Scientist: How does an antibody grip a small hydrophobic patch surrounded by charges of both signs? That is the problem on this Arc-like DNA binding domain-containing protein from Pseudomonas.

The target: MTVNALKYRLASLDPPVKYTLESRGDVFVITLIDPRTPAKVERSLLNRHAANQELMNTIIEDAIHELRRKSSAVARDL

The starting antibody Fv: VH: QVQLVQSGAEVKKPGASVKVSCKAFGYTFTDYAMHWVRQAPGQGLEWVGWIYPDDGSTRYAQKFQGRVTMTRDTSISTAYMELSRLRSDDTAVYYCARPSELLPYALGSWGQGTMVTVSS VL: DIQMTQSPSSVSASVGDRVTIACQASQYINIVLNWYQQRPGKAPQLLIYAAEELDSGVPSRFSGSGSGTDFTLTINSLQPEDFATYYCQQSKSSPRTFGGGTKLEIK

Predicted complex (target, then binder):
């Protein structure tokens, strides 16, 4: 999965998600942020693993699911 | 550095319950799931489940569903695993383990283990 | 559930030998395969994650390979501290499952 394909996927999510994608040396860092709650998810992996499309799809799906779960938990605390 | 310190050995009778604790040091307790893995004497490793400390959500292996309860106390950075209706084949060392930092996660840090013996 | 099959169940070898241990998954797991070392009376320790990535501090004589369903752990020049039990584990799907272990004994 290219970085541009990942950006397009994340930008297309409904409900919307804010995100950052960052490369720090050989580590790729994904941050997902719910724009409506303080919920946030961060995931890190080696750059060479980020090129594995099937693995990346699983990581992104799990990260989005976790963000949605956290957003619901924060809303209940308020 | 990450350290997981578990409660001491337990001897129980069949039908009883046991609650094992795992105190975490050296990282933000609420940032990582806590996994539980057991090992019967002379046998291999068996995954029991995990708890995510920030909201207490859990996932258990189907084999333990209905008998295991995982909880935590975030004020003391401690995870708990309770196993009920014990039987002799629950005799094992029970480990807590924390995921590695980089994906895909492995179990990067382990507690010293807690021996639970179930005998009549 | 994904079943993990290790072979052999035990190996006798001498210091300096090269040893290989096989692990097979019952379903496709991509590279999401970990290896652990357990010395007698101790907790397991992570050796390798993602099939071939050595955990920090693991000596380079250890290596992992494979993807999909078939994986191998290799120790290229056995040292006295390597006599232990080795477990593979898939972490692609729940429940996380371990191989049955391979006990590496001194000959």
């Amino acid at each position: 999965m290219t970085v541009n394909a990942l950006k397009y996927r994340l930008a297309s999510l409904d409900p919307p998600v804010k995100y950052t994608l960052e490369s720090r040396g050989d580590v790729f860092v994904i941050t997902l942020i719910d724009p409506r709650t303080p919920a946030k998810v961060e995931r890190s992996l080696l750059n060479r693993h980020a090129a594995n499309q099937e693995l990346m799809n699983t990581i992104i799906e799990d990260a989005i699911h976790e963000l949605r779960r956290k957003s619901s938990a924060v809303a209940r605390d308020l | 550095q990450v350290q997981l310190v578990q409660s001491g050995a337990e001897v129980k009778k069949p039908g009883a319950s046991v609650k094992v604790s795992c105190k975490a040091f050296g990282y933000t307790f609420t940032d990582y799931a806590m996994h539980w893995v057991r090992q019967a004497p002379g046998q291999g490793l068996e995954w029991v489940g995990w708890i995510y400390p920030d909201d207490g959500s859990t996932r258990y292996a189907q084999k333990f569903q209905g008998r295991v309860t995982m909880t935590r106390d975030t004020s003391i950075s401690t995870a708990y695993m309770e196993l009920s209706r014990l039987r002799s084949d629950d005799t094992a060392v029970y480990y807590c383990a924390r995921p590695s930092e980089l994906l895909p996660y492995a179990l990067g840090s382990w507690g010293q283990g807690t021996m639970v013996t179930v005998s009549s | 559930d994904i079943q993990m099959t290790q072979s052999p169940s035990s190996v006798s070898a001498s210091v300096g030998d090269r040893v290989t241990i096989a692990c097979q998954a019952s379903q496709y797991i991509n590279i999401v395969l970990n290896w652990y070392q357990q010395r007698p009376g101790k907790a397991p320790q992570l050796l390798i994650y993602a099939a071939e990535e050595l955990d920090s501090g693991v000596p380079s004589r250890f290596s992992g390979s494979g993807s999909g369903t078939d994986f191998t752990l290799t120790i290229n020049s056995l040292q006295p501290e390597d006599f232990a039990t080795y477990y593979c584990q898939q972490s692609k799907s729940s429940p996380r499952t371990f191989g049955g272990g391979t006990k590496l004994e001194i000959k």

Colleague: It needs nonpolar side chains for the patch and compatible polar ones around it. All structures and binding effects here are computed, not measured. H: and L: mark the antibody's heavy and light chains, target residues have no prefix, and numbering runs sequentially along each chain.

Scientist: What comes of H:Asp55Tyr, H:Leu102His and L:Tyr49Thr?

Colleague: Together they are predicted to impair binding severely. Originally, H:Asp55 in CDR-H2 forms a salt bridge with Arg69, H:Leu102 in CDR-H3 rests against Ser44 and Leu46, and framework residue L:Tyr49 grazes Leu46 and His49. The variant cannot be placed reliably, so lost charge pairing and packing are only possible causes.

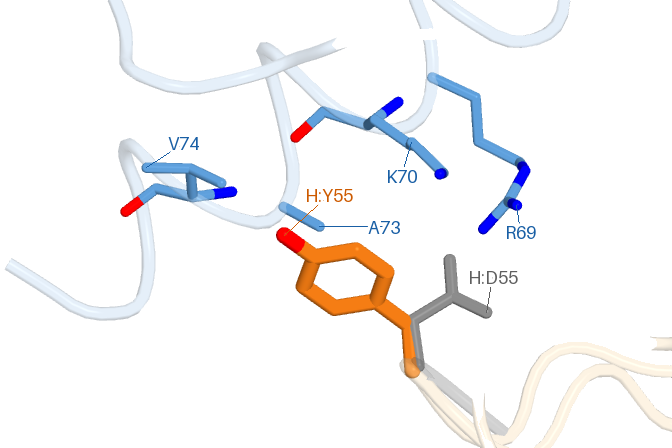
H:Asp55Tyr is overlaid on the earlier pose, with the old side chain gray, the new one orange, and target residues including Arg69 and Lys70 blue. Each close-up shows one of several predicted models, with close polar atoms joined by dashes; the text goes by what most predictions agree on, which may be fewer bonds.

Scientist: And H:Leu103Phe with L:Val32Phe?

Colleague: This step is expected to help and becomes the running best. H:Phe103 lies against Leu55, giving up the leucine's contacts with Arg43 and Ile59 and its backbone hydrogen bond to Ser44. In CDR-L1, L:Phe32 covers Leu55 and Thr58, where valine only brushed Leu55. H:Tyr105 also reaches those two residues and H:Leu102 gains Leu45, while H:Pro104 leaves Leu55. The aromatic rings may jointly bury the patch better.

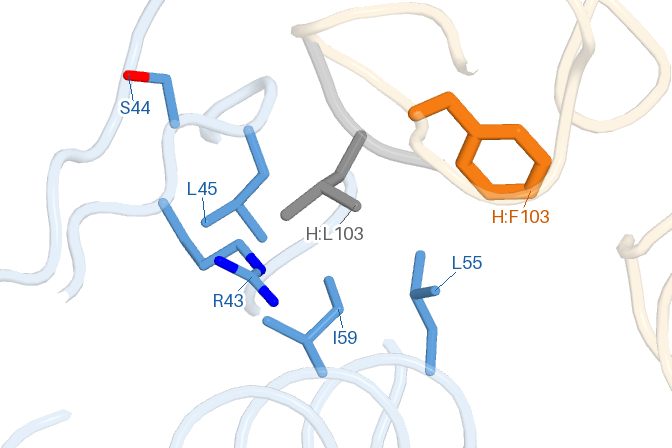
H:Leu103Phe is shown with Arg43, Ser44, Leu45, Leu55 and Ile59.

Scientist: What about H:Leu102Tyr and L:Asn30Asp?

Colleague: They are expected to hurt badly. H:Tyr102 keeps Val27 and Ser44 but loses Leu45. In CDR-L1, L:Asn30 hydrogen-bonds to Asn52 and Glu54; aspartate keeps only the Asn52 bond and sets a negative charge beside Glu54. Either poorer packing or repulsion could be responsible.

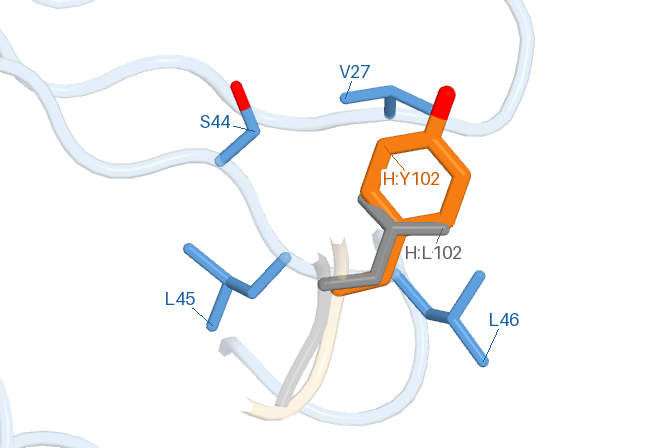
H:Leu102Tyr appears beside Val27, Ser44, Leu45 and Leu46.

Scientist: How do L:Asn30Glu and L:Lys92Arg fare?

Colleague: The pair is predicted to impair binding greatly. Both original residues engage Glu54, L:Asn30 by a hydrogen bond and L:Lys92, in CDR-L3, by a salt bridge. Glutamate might repel that acid, but the new arrangement is too uncertain to tell.

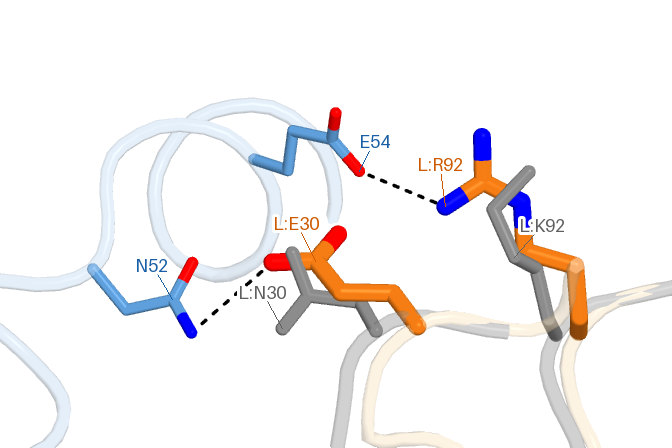
L:Asn30Glu and L:Lys92Arg are shown with Asn52 and Glu54.

Scientist: Suppose the changes are H:Tyr52Glu, H:Glu101Asn and L:Phe32Asp.

Colleague: Those are expected to hurt a great deal. In the running best, H:Tyr52 leans on Arg69, H:Glu101 skims Ser44, and L:Phe32 covers Leu55 and Thr58. No dependable complex emerges, though trading a ring for a charge beside Leu55 is plausibly costly.

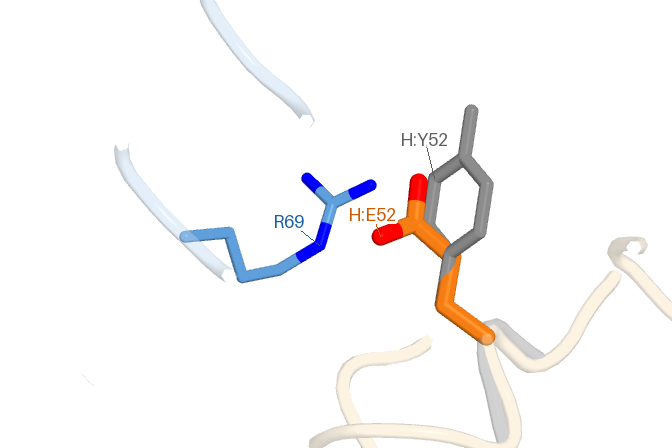
H:Tyr52Glu is overlaid on the earlier pose beside Arg69.

Scientist: What happens with H:Asp54Ser, H:Glu101Asp and H:Ala106Gly?

Colleague: They are predicted to improve binding, and all three carry forward. In CDR-H2, H:Asp54 sat near the similarly charged Glu66, whereas serine is neutral and rests against Lys70. In CDR-H3, H:Asp101 still only skims Ser44, and neither H:Ala106 nor H:Gly106 makes steady contact. Reduced repulsion or altered loop flexibility might contribute, but this step cannot separate them.

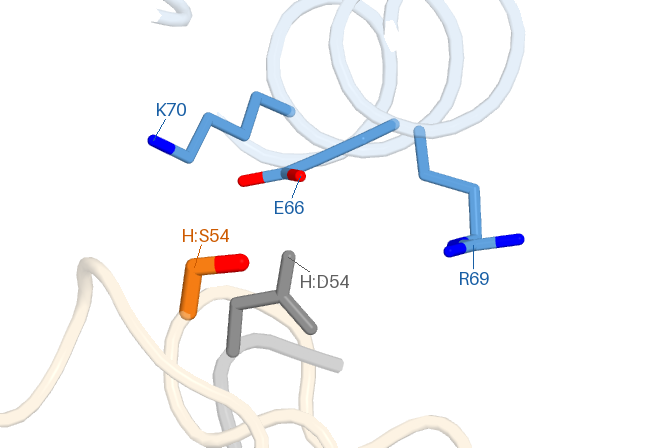
H:Asp54Ser is shown with Glu66, Arg69 and Lys70.

Scientist: And H:Tyr105Phe with L:Asn30Asp?

Colleague: This combination is expected to hurt severely. H:Phe105 preserves the packing against Leu55, Thr58 and Ile59 but lacks the hydroxyl that bonds to Asp62. L:Asp30 again exchanges a hydrogen bond for a like charge beside Glu54, and H:Ser54 loses Lys70. The hydroxyl's own worth therefore remains unclear.

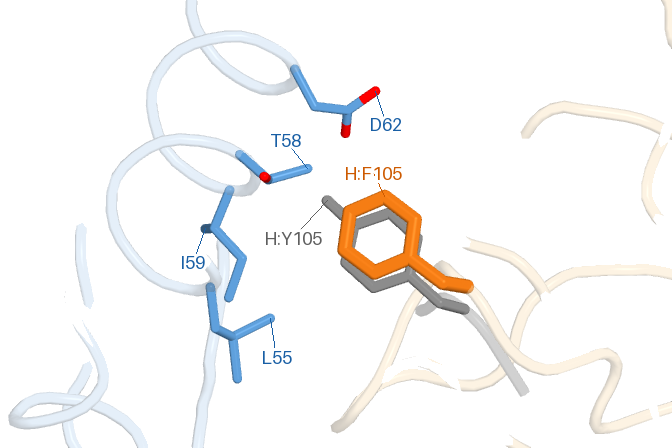
H:Tyr105Phe appears with Leu55, Thr58, Ile59 and Asp62.

Scientist: What do H:Ser57Trp, H:Pro104Gln and L:Ile31Leu do?

Colleague: They are predicted to impair binding sharply. H:Trp57 lies against His65 and Arg69, where serine only grazed Arg69. H:Gln104 bonds to the Glu42 backbone, replacing proline's faint contact with Arg43, and L:Leu31 loses a light touch on Leu55. H:Leu102 gains Leu46 and H:Phe103 a backbone bond to Ser44, but H:Tyr105 leaves Leu55 and Thr58, and H:Tyr52 loses its bond to Glu66. The new contacts apparently cannot offset the losses.

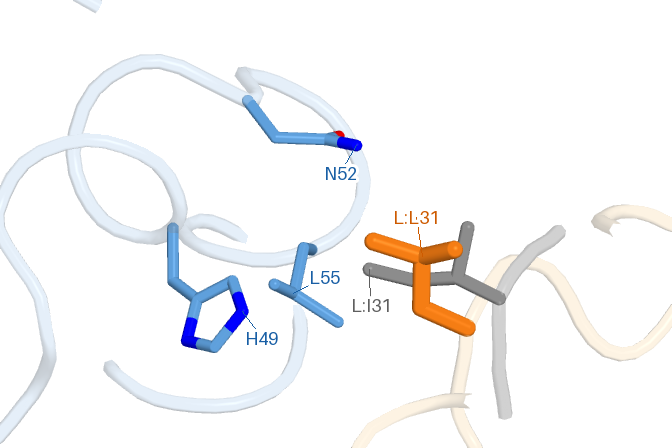
L:Ile31Leu is shown with His49, Asn52 and Leu55.

Scientist: What about L:Asp55Glu alone?

Colleague: Predicted binding is essentially unchanged, so the running best keeps aspartate. Neither acid at this CDR-L2 position touches the target steadily.

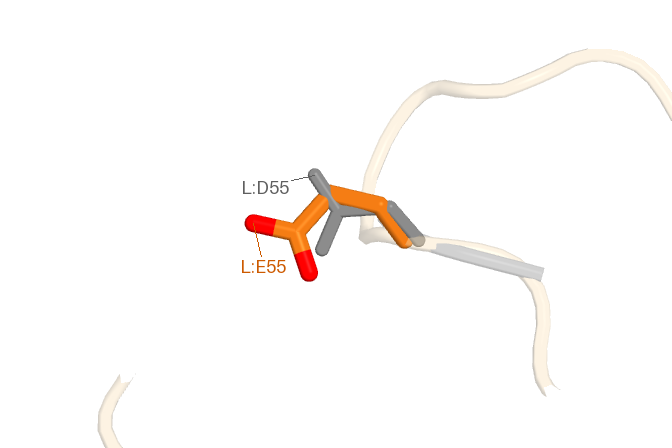
L:Asp55Glu is shown with no target residue close enough to draw.

Scientist: And L:Ser94Val?

Colleague: It is expected to help, and it joins the running best. This CDR-L3 position has no steady target contact before or after. Elsewhere, H:Ser54 leaves Lys70 and hydrogen-bonds to Glu66, while H:Tyr52 loses its bond and packing there. These contacts do not clearly explain the gain.

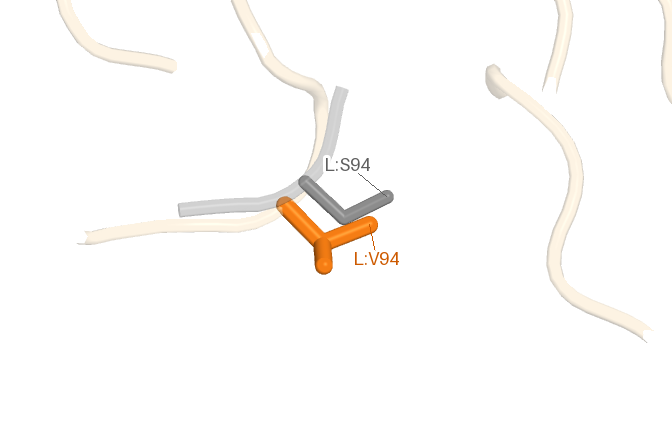
L:Ser94Val is shown with no target residue within drawing range.

Scientist: What does H:Ser54Asp do now?

Colleague: It is predicted to leave binding about the same, so serine stays. Aspartate forms salt bridges with Arg69 and Lys70, H:Asp55 pairs with Arg69, and the H:Thr30 backbone bonds to Lys70. However, serine's bond to Glu66 disappears, and both H:Asp54 and H:Asp31 sit near that acid. Attraction and repulsion may roughly cancel.

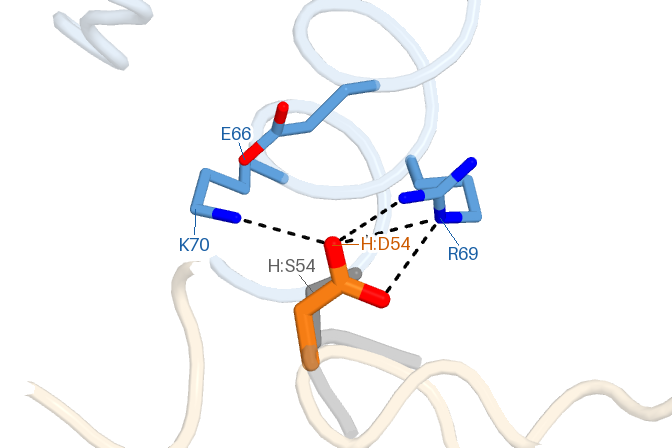
H:Ser54Asp appears with Glu66, Arg69 and Lys70.

Scientist: How about H:Tyr52Arg?

Colleague: That is expected to hurt. Arginine lies against Arg69 as tyrosine did, but brings two positive charges together, and H:Ser54 loses its bond to Glu66. A neutral ring probably suits this spot because it packs without repulsion.

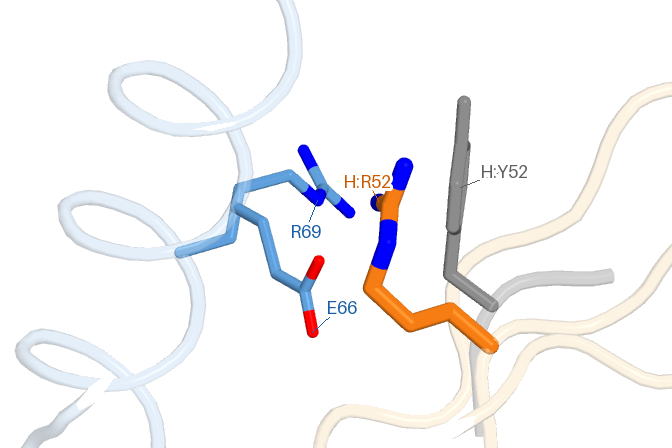
H:Tyr52Arg is shown with Glu66 and Arg69.

Scientist: What follows from H:Asp101Glu and H:Phe103Asp?

Colleague: They are predicted to impair binding greatly. H:Glu101 still hardly reaches Ser44. H:Asp103 gains a salt bridge to Arg43, a backbone bond to Ser44 and contact with Ile59, but leaves Leu55. H:Tyr105 also loses Leu55, although H:Pro104 gains it; H:Leu102 loses Leu45, and CDR-H2 contacts shift. Aromatic cover of Leu55 may matter more than the added salt bridge.

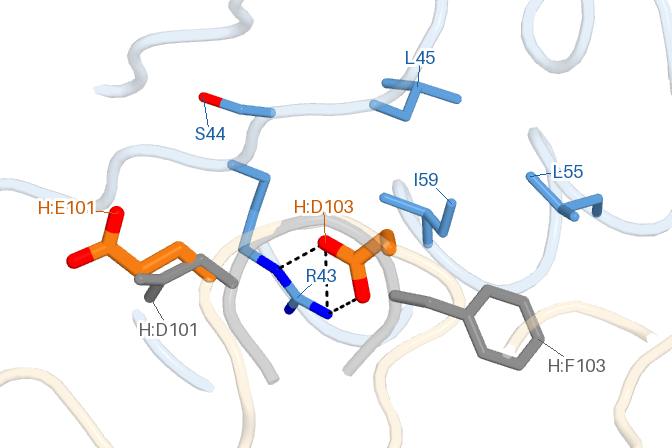
H:Phe103Asp and H:Asp101Glu appear with Arg43, Ser44, Leu45, Leu55 and Ile59.

Scientist: And H:Leu102Tyr, H:Tyr105Trp and L:Glu53Trp?

Colleague: The trio is expected to hurt badly. Beforehand, H:Leu102 fits against Val27, Ser44 and Leu45, and H:Tyr105 spans the patch to Asp62. In CDR-L2, L:Glu53 touches Leu46, pairs with Arg48 and hydrogen-bonds to His49. Larger rings may crowd these sites, and tryptophan cannot form that salt bridge, but there is no trustworthy model of the new contacts.

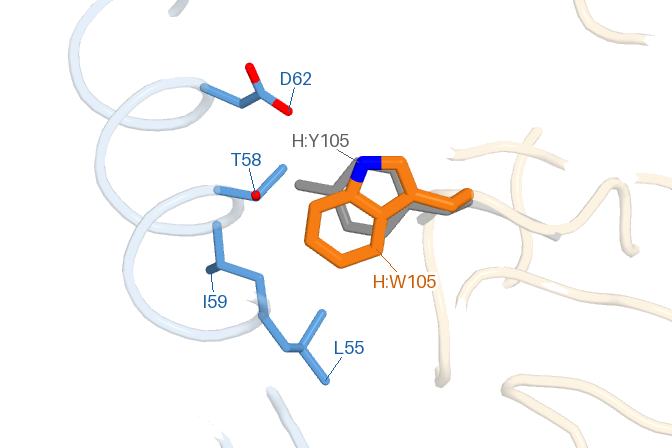
H:Tyr105Trp is overlaid on the earlier pose with Leu55, Thr58, Ile59 and Asp62.

Scientist: What about H:Tyr105His with L:Phe32Leu?

Colleague: These changes are predicted to impair binding severely. Both original rings cover Leu55 and Thr58. A smaller, more polar histidine and a smaller leucine might leave that surface exposed, although the variant's placement is unresolved.

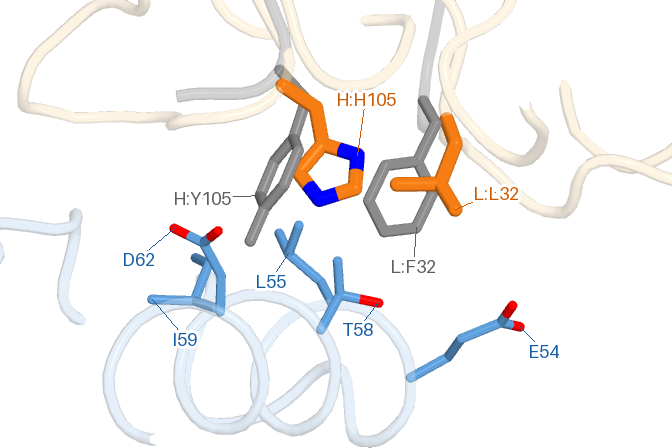
H:Tyr105His and L:Phe32Leu are shown with Glu54, Leu55, Thr58, Ile59 and Asp62.

Scientist: How do H:Tyr105Met and L:Ala50Glu fare?

Colleague: They are expected to hurt greatly. Methionine lacks tyrosine's ring and its hydroxyl for Asp62, while glutamate adds bulk and charge in CDR-L2, where alanine just brushed His49. Without a reliable bound structure, either explanation is tentative.

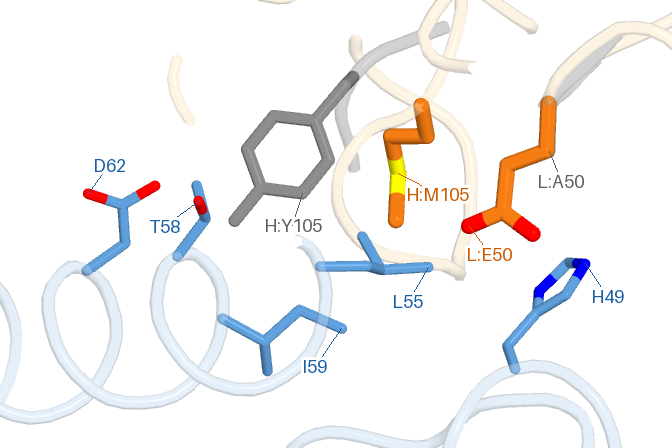
H:Tyr105Met and L:Ala50Glu are overlaid on the earlier pose with His49, Leu55, Thr58, Ile59 and Asp62.

Scientist: Which design is best overall?

Colleague: The one carrying H:Asp54Ser, H:Glu101Asp, H:Leu103Phe, H:Ala106Gly, L:Val32Phe and L:Ser94Val. Together these are predicted to improve binding greatly over the start, with a confidently modelled interface.

Its sequence: VH: QVQLVQSGAEVKKPGASVKVSCKAFGYTFTDYAMHWVRQAPGQGLEWVGWIYPSDGSTRYAQKFQGRVTMTRDTSISTAYMELSRLRSDDTAVYYCARPSDLFPYGLGSWGQGTMVTVSS VL: DIQMTQSPSSVSASVGDRVTIACQASQYINIFLNWYQQRPGKAPQLLIYAAEELDSGVPSRFSGSGSGTDFTLTINSLQPEDFATYYCQQSKSVPRTFGGGTKLEIK

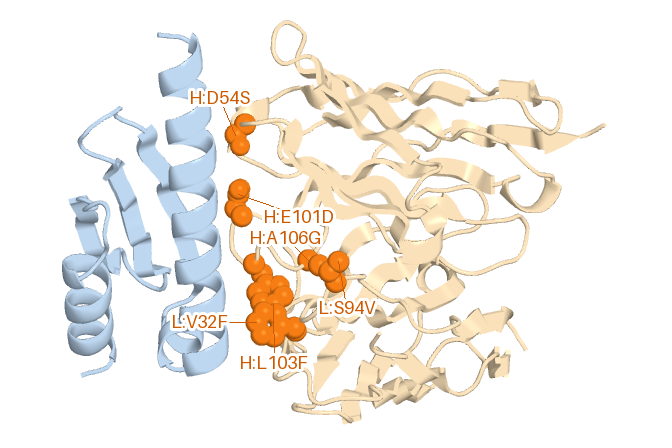
The whole final complex shows the target in pale blue, the binder in pale orange, and side chains that differ from the start as orange spheres.

Scientist: So what does this target want from a binder?

Colleague: The predictions favor aromatic cover of Leu55 by H:Phe103, L:Phe32 and H:Tyr105, with the tyrosine also reaching Thr58, Ile59 and Asp62. Beside them, aliphatic H:Leu102 fits the strand residues Val27, Ser44 and Leu45.

Around that center, they favor a neutral hydrogen-bond donor, L:Asn30, and a positive L:Lys92 facing Glu54, with acidic L:Glu53 facing Arg48 and His49. Where Glu66 neighbors Arg69 and Lys70, H:Tyr52 supplies neutral packing and H:Asp31 pairs with Lys70, while H:Ser54 and H:Asp54 serve about equally.

They disfavor a positive side chain against Arg69. Acids beside Glu54 or Leu55, and replacements of the central rings or H:Leu102, also look best avoided, though that evidence comes only from combined changes.